Mutational analysis of a nanobody against a Clostridium celatum tetratricopeptide repeat protein

Target, the Clostridium celatum tetratricopeptide repeat protein (possibly a single domain): MLKSGDYYADVVANYTKAEEYYNLAKPFVSKTDEIYYKLAMLDVHQEKFEDAIVDLEEAINVNSENENYYRALGTIYFNENDNEKALEFIRKAFMVNENDVLTLNNAACYYMIVEEDVWRAYANIESAYDDMPKELDEKTKATIIDNYNKIKKVYDVVANDSGAVITVPTLELVY

Starting nanobody, numbered sequentially like the target: EVQLVESGGGVVQPGGSLRLSCVASRIINRKVMMAWYRQTPGNQRDWLATINSRGDTRYADSVKGRFTVSRDNAKNTVYLQMNSLRPEDTALYYCRDERFDYWGQGTLVTVSS

Here is the predicted structure of the unmutated complex.
Amino acid sequence: MLKSGDYYADVVANYTKAEEYYNLAKPFVSKTDEIYYKLAMLDVHQEKFEDAIVDLEEAINVNSENENYYRALGTIYFNENDNEKALEFIRKAFMVNENDVLTLNNAACYYMIVEEDVWRAYANIESAYDDMPKELDEKTKATIIDNYNKIKKVYDVVANDSGAVITVPTLELVY
Amino acid sequence: EVQLVESGGGVVQPGGSLRLSCVASRIINRKVMMAWYRQTPGNQRDWLATINSRGDTRYADSVKGRFTVSRDNAKNTVYLQMNSLRPEDTALYYCRDERFDYWGQGTLVTVSS
């Protein structure tokens, strides 16, 4: 049931079927937080962000120690222009796992875009870039590399001229 | 919870030297960007020096040539070597993980005759 849900979500892109199989699997799994997370990611793919927030809150209610749930909330709120909540959840994700390169990527984007804090943005993206795990999917890896190159360009300018006027690059948060 | 522990502060005469140390409360296997700050009562923290993951260093003009930041990756420790100390260097000294607002308790440096 769970593997069938993953197949319809990831291979077929039939989100109605994926949701059906995830709901069928729910009573038979001990880690129900992971099912809520999968449902939330289906909602994100369909741009049903209010539903995704509800599912992520249910995942957190079951397991409050998984950074993925807080990271996803941070990205949803950032894309909704709720910068205060975005930072809150990015910080919560970091506090759960200081080494999550996806959270570090998102923190770098937040600090560059919202605060124009080039130093903190670079500190976060440098850590994300240096510590990418081998199993990270190629799309996410490419996103982090692209953000790194853009932030590093700004950092190099400011490091040589503290009074430089910066142009905030286009950056991408991840879920 | 990660905590930073500064040490090496003390009382020194003008022209003297001190070496401050900063170690994380947990072993961190990754080199992260670290910085040193100082603070006098009633004032905001002033940035002094930064060392990035590749060992590149930057200094505030007020300490350039007198202070040196370094790191020992084997010990997971960052140092601040302070030479030619002046009375105006009297402050509480902090190290910081530049990714987020992680502050230690600080270590007090007093420069007086």

All structures and changes in binding described here were computed, not measured.

1. The double mutant M33A/F100V was a better predicted binder than the starting nanobody. In CDR1, Met33 had rested against target Tyr122, Ala123 and Tyr155, whereas alanine only grazed Ala123. In CDR3, Val100 kept the phenylalanine's contacts with target Arg91 and Phe94 but lost Tyr111. Nearby, binder Thr50 reached target Trp119 and binder Asn52 hydrogen-bonded to Tyr155. Smaller side chains may have let CDR2 settle differently, although neither mutation could be credited alone. This mutant became the current lead.

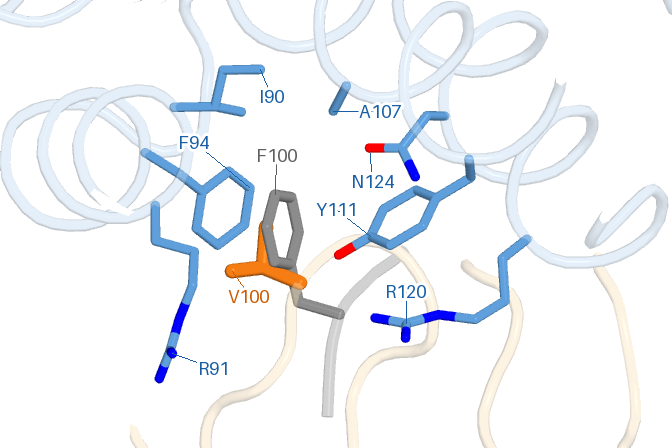
F100V beside target Arg91, Phe94 and Tyr111, with the old side chain in gray, the new one in orange and target residues in blue. Dashes in these pictures mark polar contacts in a single prediction; some don't hold up in repeat predictions, and the text doesn't count them.

2. R99N, in CDR3, was predicted to bind far more weakly than the current lead. Arg99 had lain against target Phe94, Ala123 and Asn124, with a backbone hydrogen bond to Asn124. Asparagine still touched Phe94 and formed hydrogen bonds to Arg91 and Asn124, but the nanobody shifted and CDR2 lost contacts with target Trp119, Glu126 and Tyr155. The long arginine side chain therefore seemed to help set the pose.

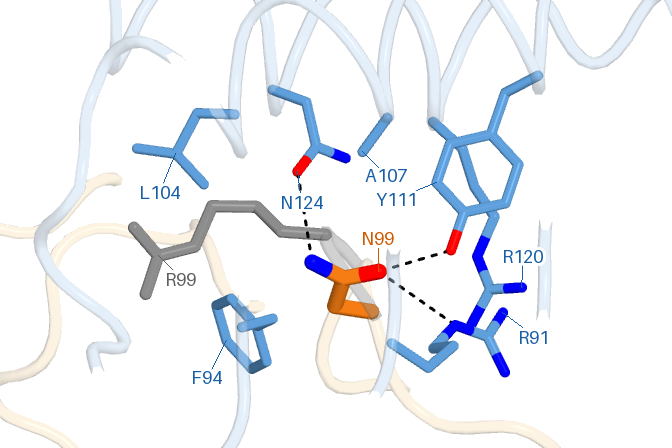
R99N among target Arg91, Phe94, Leu104 and Asn124.

3. T50P/N52K, in CDR2, gave a much poorer predicted binder. Proline kept the contact of Thr50 with target Trp119. Lys52 formed a salt bridge with target Glu126, but gave up the asparagine's contact with Trp119 and its hydrogen bond to Tyr155. The pose moved, and binder Ser53 lost a hydrogen bond to Glu126. Either a charge beside this aromatic patch or a proline distorting the strand could have been responsible.

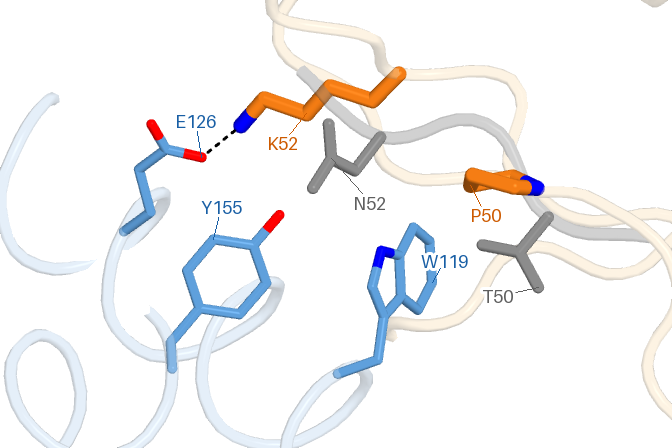
T50P/N52K with target Trp119, Glu126 and Tyr155.

4. Binding was predicted to be weaker for R58F/E98L. In CDR2, Phe58 retained the arginine's contact with target Trp119 and added Ala159. In CDR3, Leu98 preserved the glutamate's backbone hydrogen bond to target Arg120 and also leaned on that residue. Binder Thr50 and Val100, however, lost their contacts with Trp119 and Arg91, respectively. Removing an acid near the positively charged Arg120 may have been costly, but its effect was not tested separately.

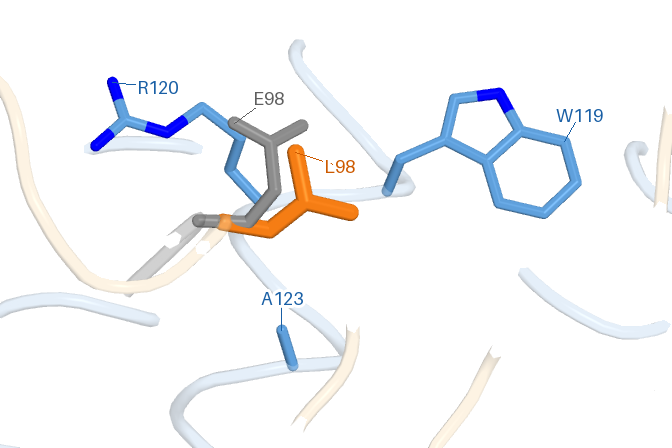
E98L near target Trp119, Arg120 and Ala123.

5. T57Y left predicted binding essentially unchanged. Threonine and tyrosine at this CDR2 position both only brushed target Trp119, so the larger ring apparently found no additional surface to cover. The mutation was not retained.

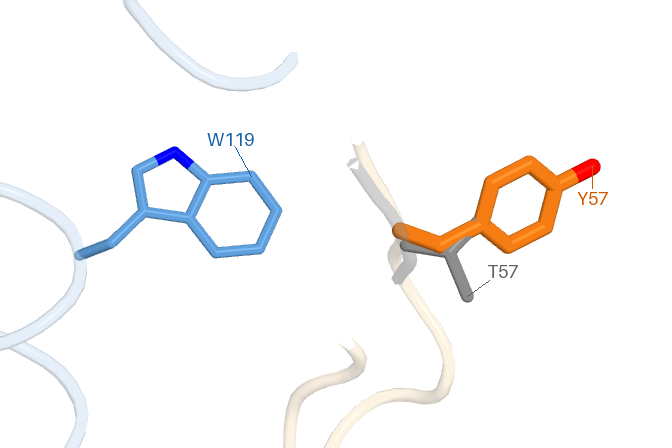
T57Y next to target Trp119.

6. R58P/R99G, spanning CDR2 and CDR3, was a far poorer predicted binder. The mutations removed one arginine that had contacted target Trp119 and another that had contacted Phe94, Ala123 and Asn124. No reliable pose was obtained, so the new contacts could not be assessed. The result agreed with the sensitivity of position 99 in mutant 2, although the proline may also have contributed.

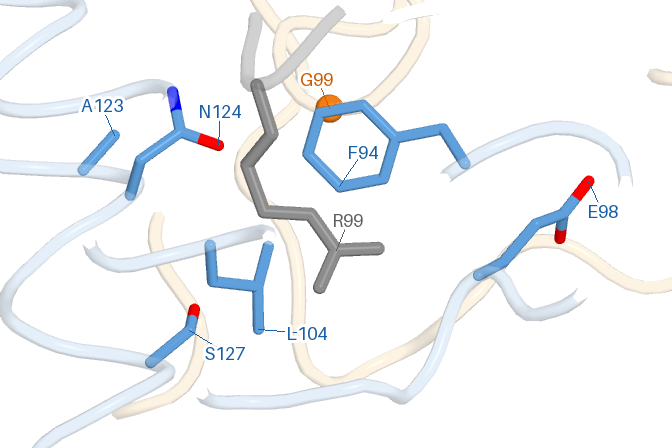
R99G with target Phe94, Leu104, Ala123 and Asn124.

7. The CDR2 mutant N52F was predicted to bind more tightly. Asn52 had touched target Trp119 and hydrogen-bonded to Tyr155, whereas phenylalanine nestled against Trp119, Tyr122, Ala123 and Tyr155 together. Burying a ring in this largely aromatic patch probably outweighed the lost hydrogen bond. Binder Ala33 also closed on Ala123, framework Trp47 replaced Thr50 against Trp119, and Ser53 gained a backbone hydrogen bond to target Glu126. The current lead now carried M33A/N52F/F100V.

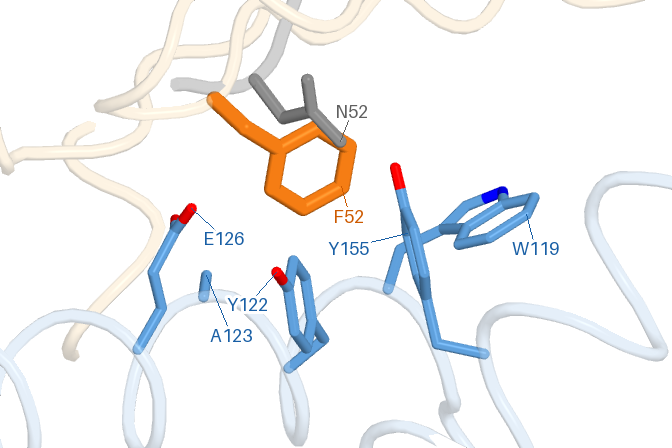
N52F among target Trp119, Tyr122, Ala123 and Tyr155.

8. A33V/S53D was predicted to bind much more weakly than the new lead. In CDR1, Val33 contacted target Ala123 just as alanine had. In CDR2, Asp53 kept the backbone hydrogen bond to target Glu126, but lost the serine's other hydrogen bond and placed a negative charge close to both Glu126 and Asp130. Repulsion was a plausible explanation, though crowding by the branched valine could not be excluded.

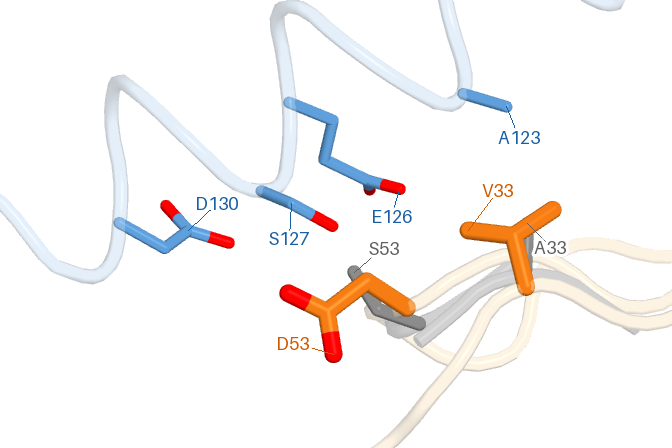
A33V/S53D with target Ala123, Glu126 and Asp130.

9. F52L produced a poorer predicted binder. Leucine reached the same four target residues as phenylalanine: Trp119, Tyr122, Ala123 and Tyr155. Around it, however, binder Trp47 left Trp119, the Ser53 backbone lost its hydrogen bond to Glu126, and Arg58 lost one to Tyr155. Hydrophobicity alone thus appeared insufficient, and the broad, flat ring may have seated CDR2 better.

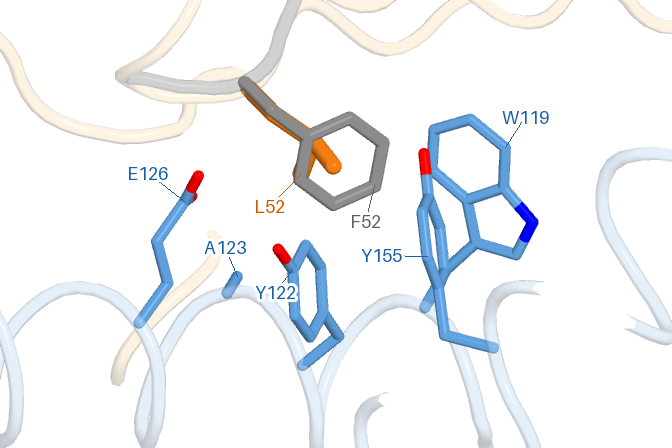
F52L against target Trp119, Tyr122, Ala123 and Tyr155.

10. Far weaker binding was predicted for F52N/R99Y. The first mutation removed the CDR2 ring from the aromatic patch. The second replaced the CDR3 arginine, which in the current lead lay against target Phe94 and Leu104 and hydrogen-bonded to the backbone of target Glu98. The mutant could not be placed with confidence. Since it differed from mutant 1 only by R99Y, the tyrosine was the likely cause of the lost pose.

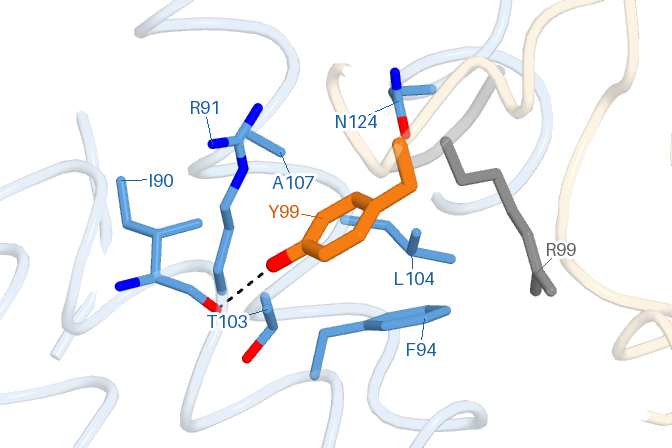
R99Y near target Arg91, Phe94, Leu104 and Asn124.

11. R54F/D56F, in CDR2, was a much poorer predicted binder. Arg54 had formed salt bridges with target Glu126 and Asp130 and a hydrogen bond with Tyr148. Phe54 exchanged these for packing against Tyr122, Glu126 and Tyr155, while Phe56, like the aspartate before it, stayed at the margin of the interface. Binder Trp47, Phe52 and Ser53 each lost a contact as well. The decline most likely reflected the loss of a positive partner for the two target acids, although the mutations were not separated.

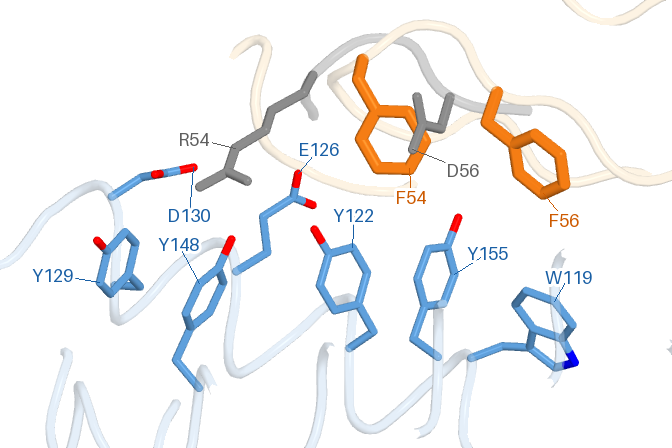
R54F/D56F with target Tyr122, Glu126, Asp130, Tyr148 and Tyr155.

12. K31P/R58F was predicted to bind about as well as the current lead. Neither lysine nor proline at position 31, in CDR1, made a stable contact with the target. In CDR2, Phe58 covered target Trp119 and Ala159 as arginine had, and replaced the hydrogen bond to Tyr155 with packing. Binder Arg54 lost its salt bridge to Glu126, while Arg30 gained a hydrogen bond to the backbone of target Asp130. These exchanges apparently balanced, and the lead was kept.

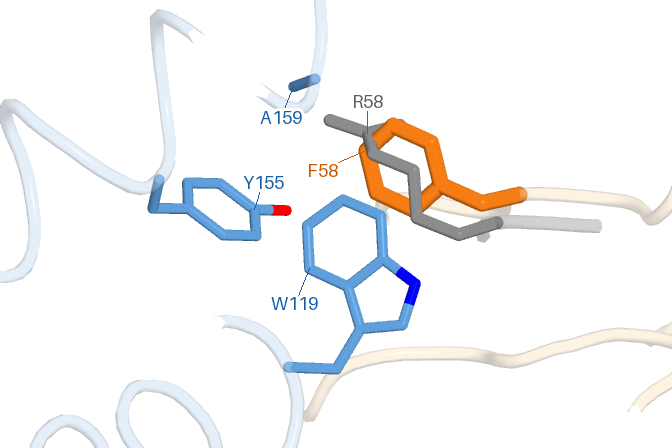
R58F beside target Trp119, Tyr155 and Ala159.

13. A33V/R54F was predicted to bind far more weakly. It enlarged the CDR1 residue resting on target Ala123 and removed the CDR2 arginine that paired with Glu126 and Asp130. No dependable pose emerged. Both mutations had appeared in earlier mutants with large predicted losses, but neither was ever tested alone, so their shares remained uncertain.

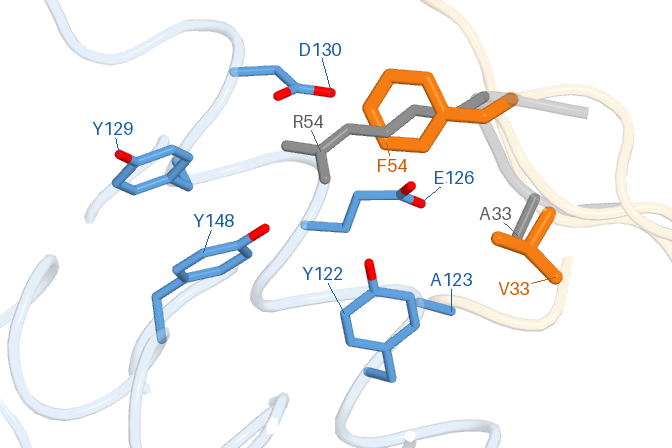
A33V/R54F near target Ala123, Glu126, Asp130 and Tyr148.

14. Predicted binding was little altered by K31N/R58F. Asn31, like the lysine, had no lasting contact with the target, and Phe58 again lay across target Trp119, Tyr155 and Ala159. Binder Arg54 lost its hydrogen bond to Tyr148, while Arg99 gained contact with Ala123. Together with mutant 12, this suggested that position 58 did not need a charge, and that the decline in mutant 4 owed more to E98L, though that comparison involved an earlier lead. Neither mutation was carried forward.

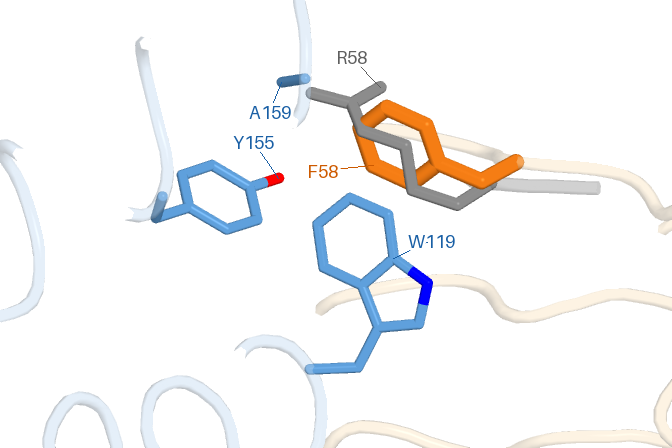
R58F with target Trp119, Tyr155 and Ala159.

15. R58W/R99H gave a far poorer predicted binder. In CDR2, tryptophan reproduced the arginine's contacts with target Trp119 and Ala159 and its hydrogen bond to Tyr155. In CDR3, His99 kept Phe94 and Asn124 and gained hydrogen bonds to target Ser127 and the Ala123 backbone, but no longer reached Leu104 or the backbone of target Glu98. As in mutant 2, new polar contacts did not appear to make up for the arginine's reach and charge. A contribution from the bulky tryptophan remained possible.

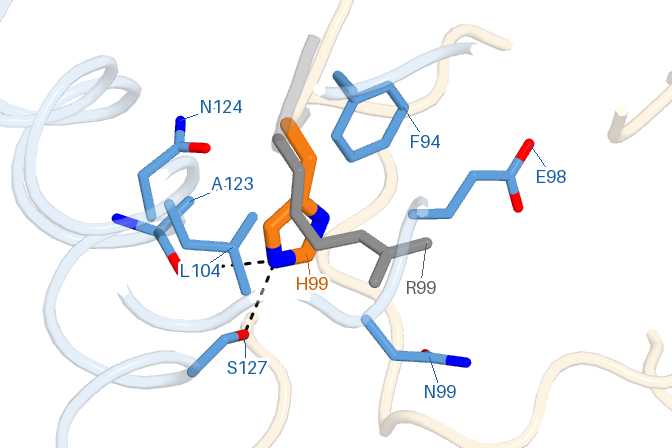
R99H among target Phe94, Glu98, Leu104, Asn124 and Ser127.

16. S53A, in CDR2, made no appreciable difference to predicted binding. Alanine lost the hydroxyl's hydrogen bond to target Glu126, but kept the backbone hydrogen bond and packed against that residue. The hydroxyl therefore seemed dispensable, suggesting that any harm from Asp53 in mutant 8 came from its charge or size. Serine was retained.

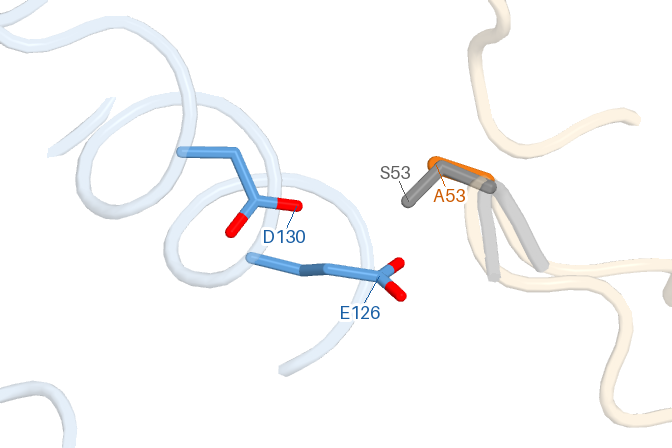
S53A beside target Glu126 and Asp130.

The best design overall was mutant 7, M33A/N52F/F100V. It was predicted to bind far more tightly than the starting nanobody, with moderate confidence in the modelled interface.

Final nanobody: EVQLVESGGGVVQPGGSLRLSCVASRIINRKVAMAWYRQTPGNQRDWLATIFSRGDTRYADSVKGRFTVSRDNAKNTVYLQMNSLRPEDTALYYCRDERVDYWGQGTLVTVSS

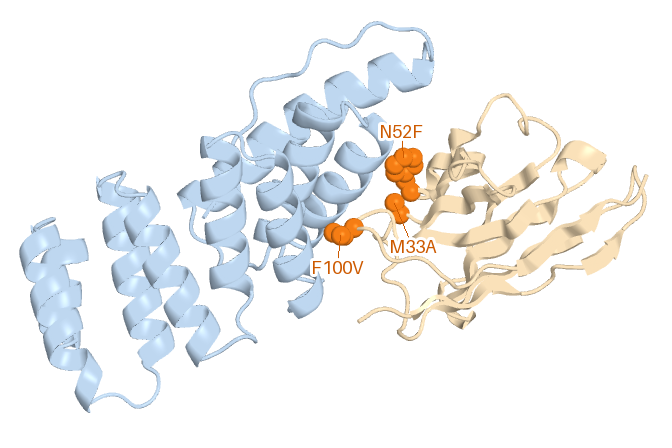
The whole final complex, with the target in pale blue, the binder in pale orange and the side chains that differ from the start as orange spheres.

The predictions favored a binder that met three neighboring, mainly helical regions of the target. The patch formed by target Trp119, Tyr122, Ala123 and Tyr155 was best served by phenylalanine at binder position 52, flanked by Ala33, Trp47 and either arginine or phenylalanine at 58. The acidic pair Glu126 and Asp130 favored arginine at 54, with a small neutral residue at 53. The surface around target Phe94, Leu104 and Asn124 favored arginine at 99, every replacement of which accompanied a large predicted loss. Beside it, binder Val100 and Tyr102 supplied hydrophobic contacts, and Asp101 paired with target Arg91 and Arg120, although positions 101 and 102 were never varied.

Positions 31 and 57 offered no predicted gain. The predictions argued most directly against replacing Arg99 or Phe52. On the weaker evidence of double mutants, they also disfavored an acid at 53, a ring in place of Arg54, valine at 33, proline at 50 combined with lysine at 52, and leucine in place of the binder's Glu98.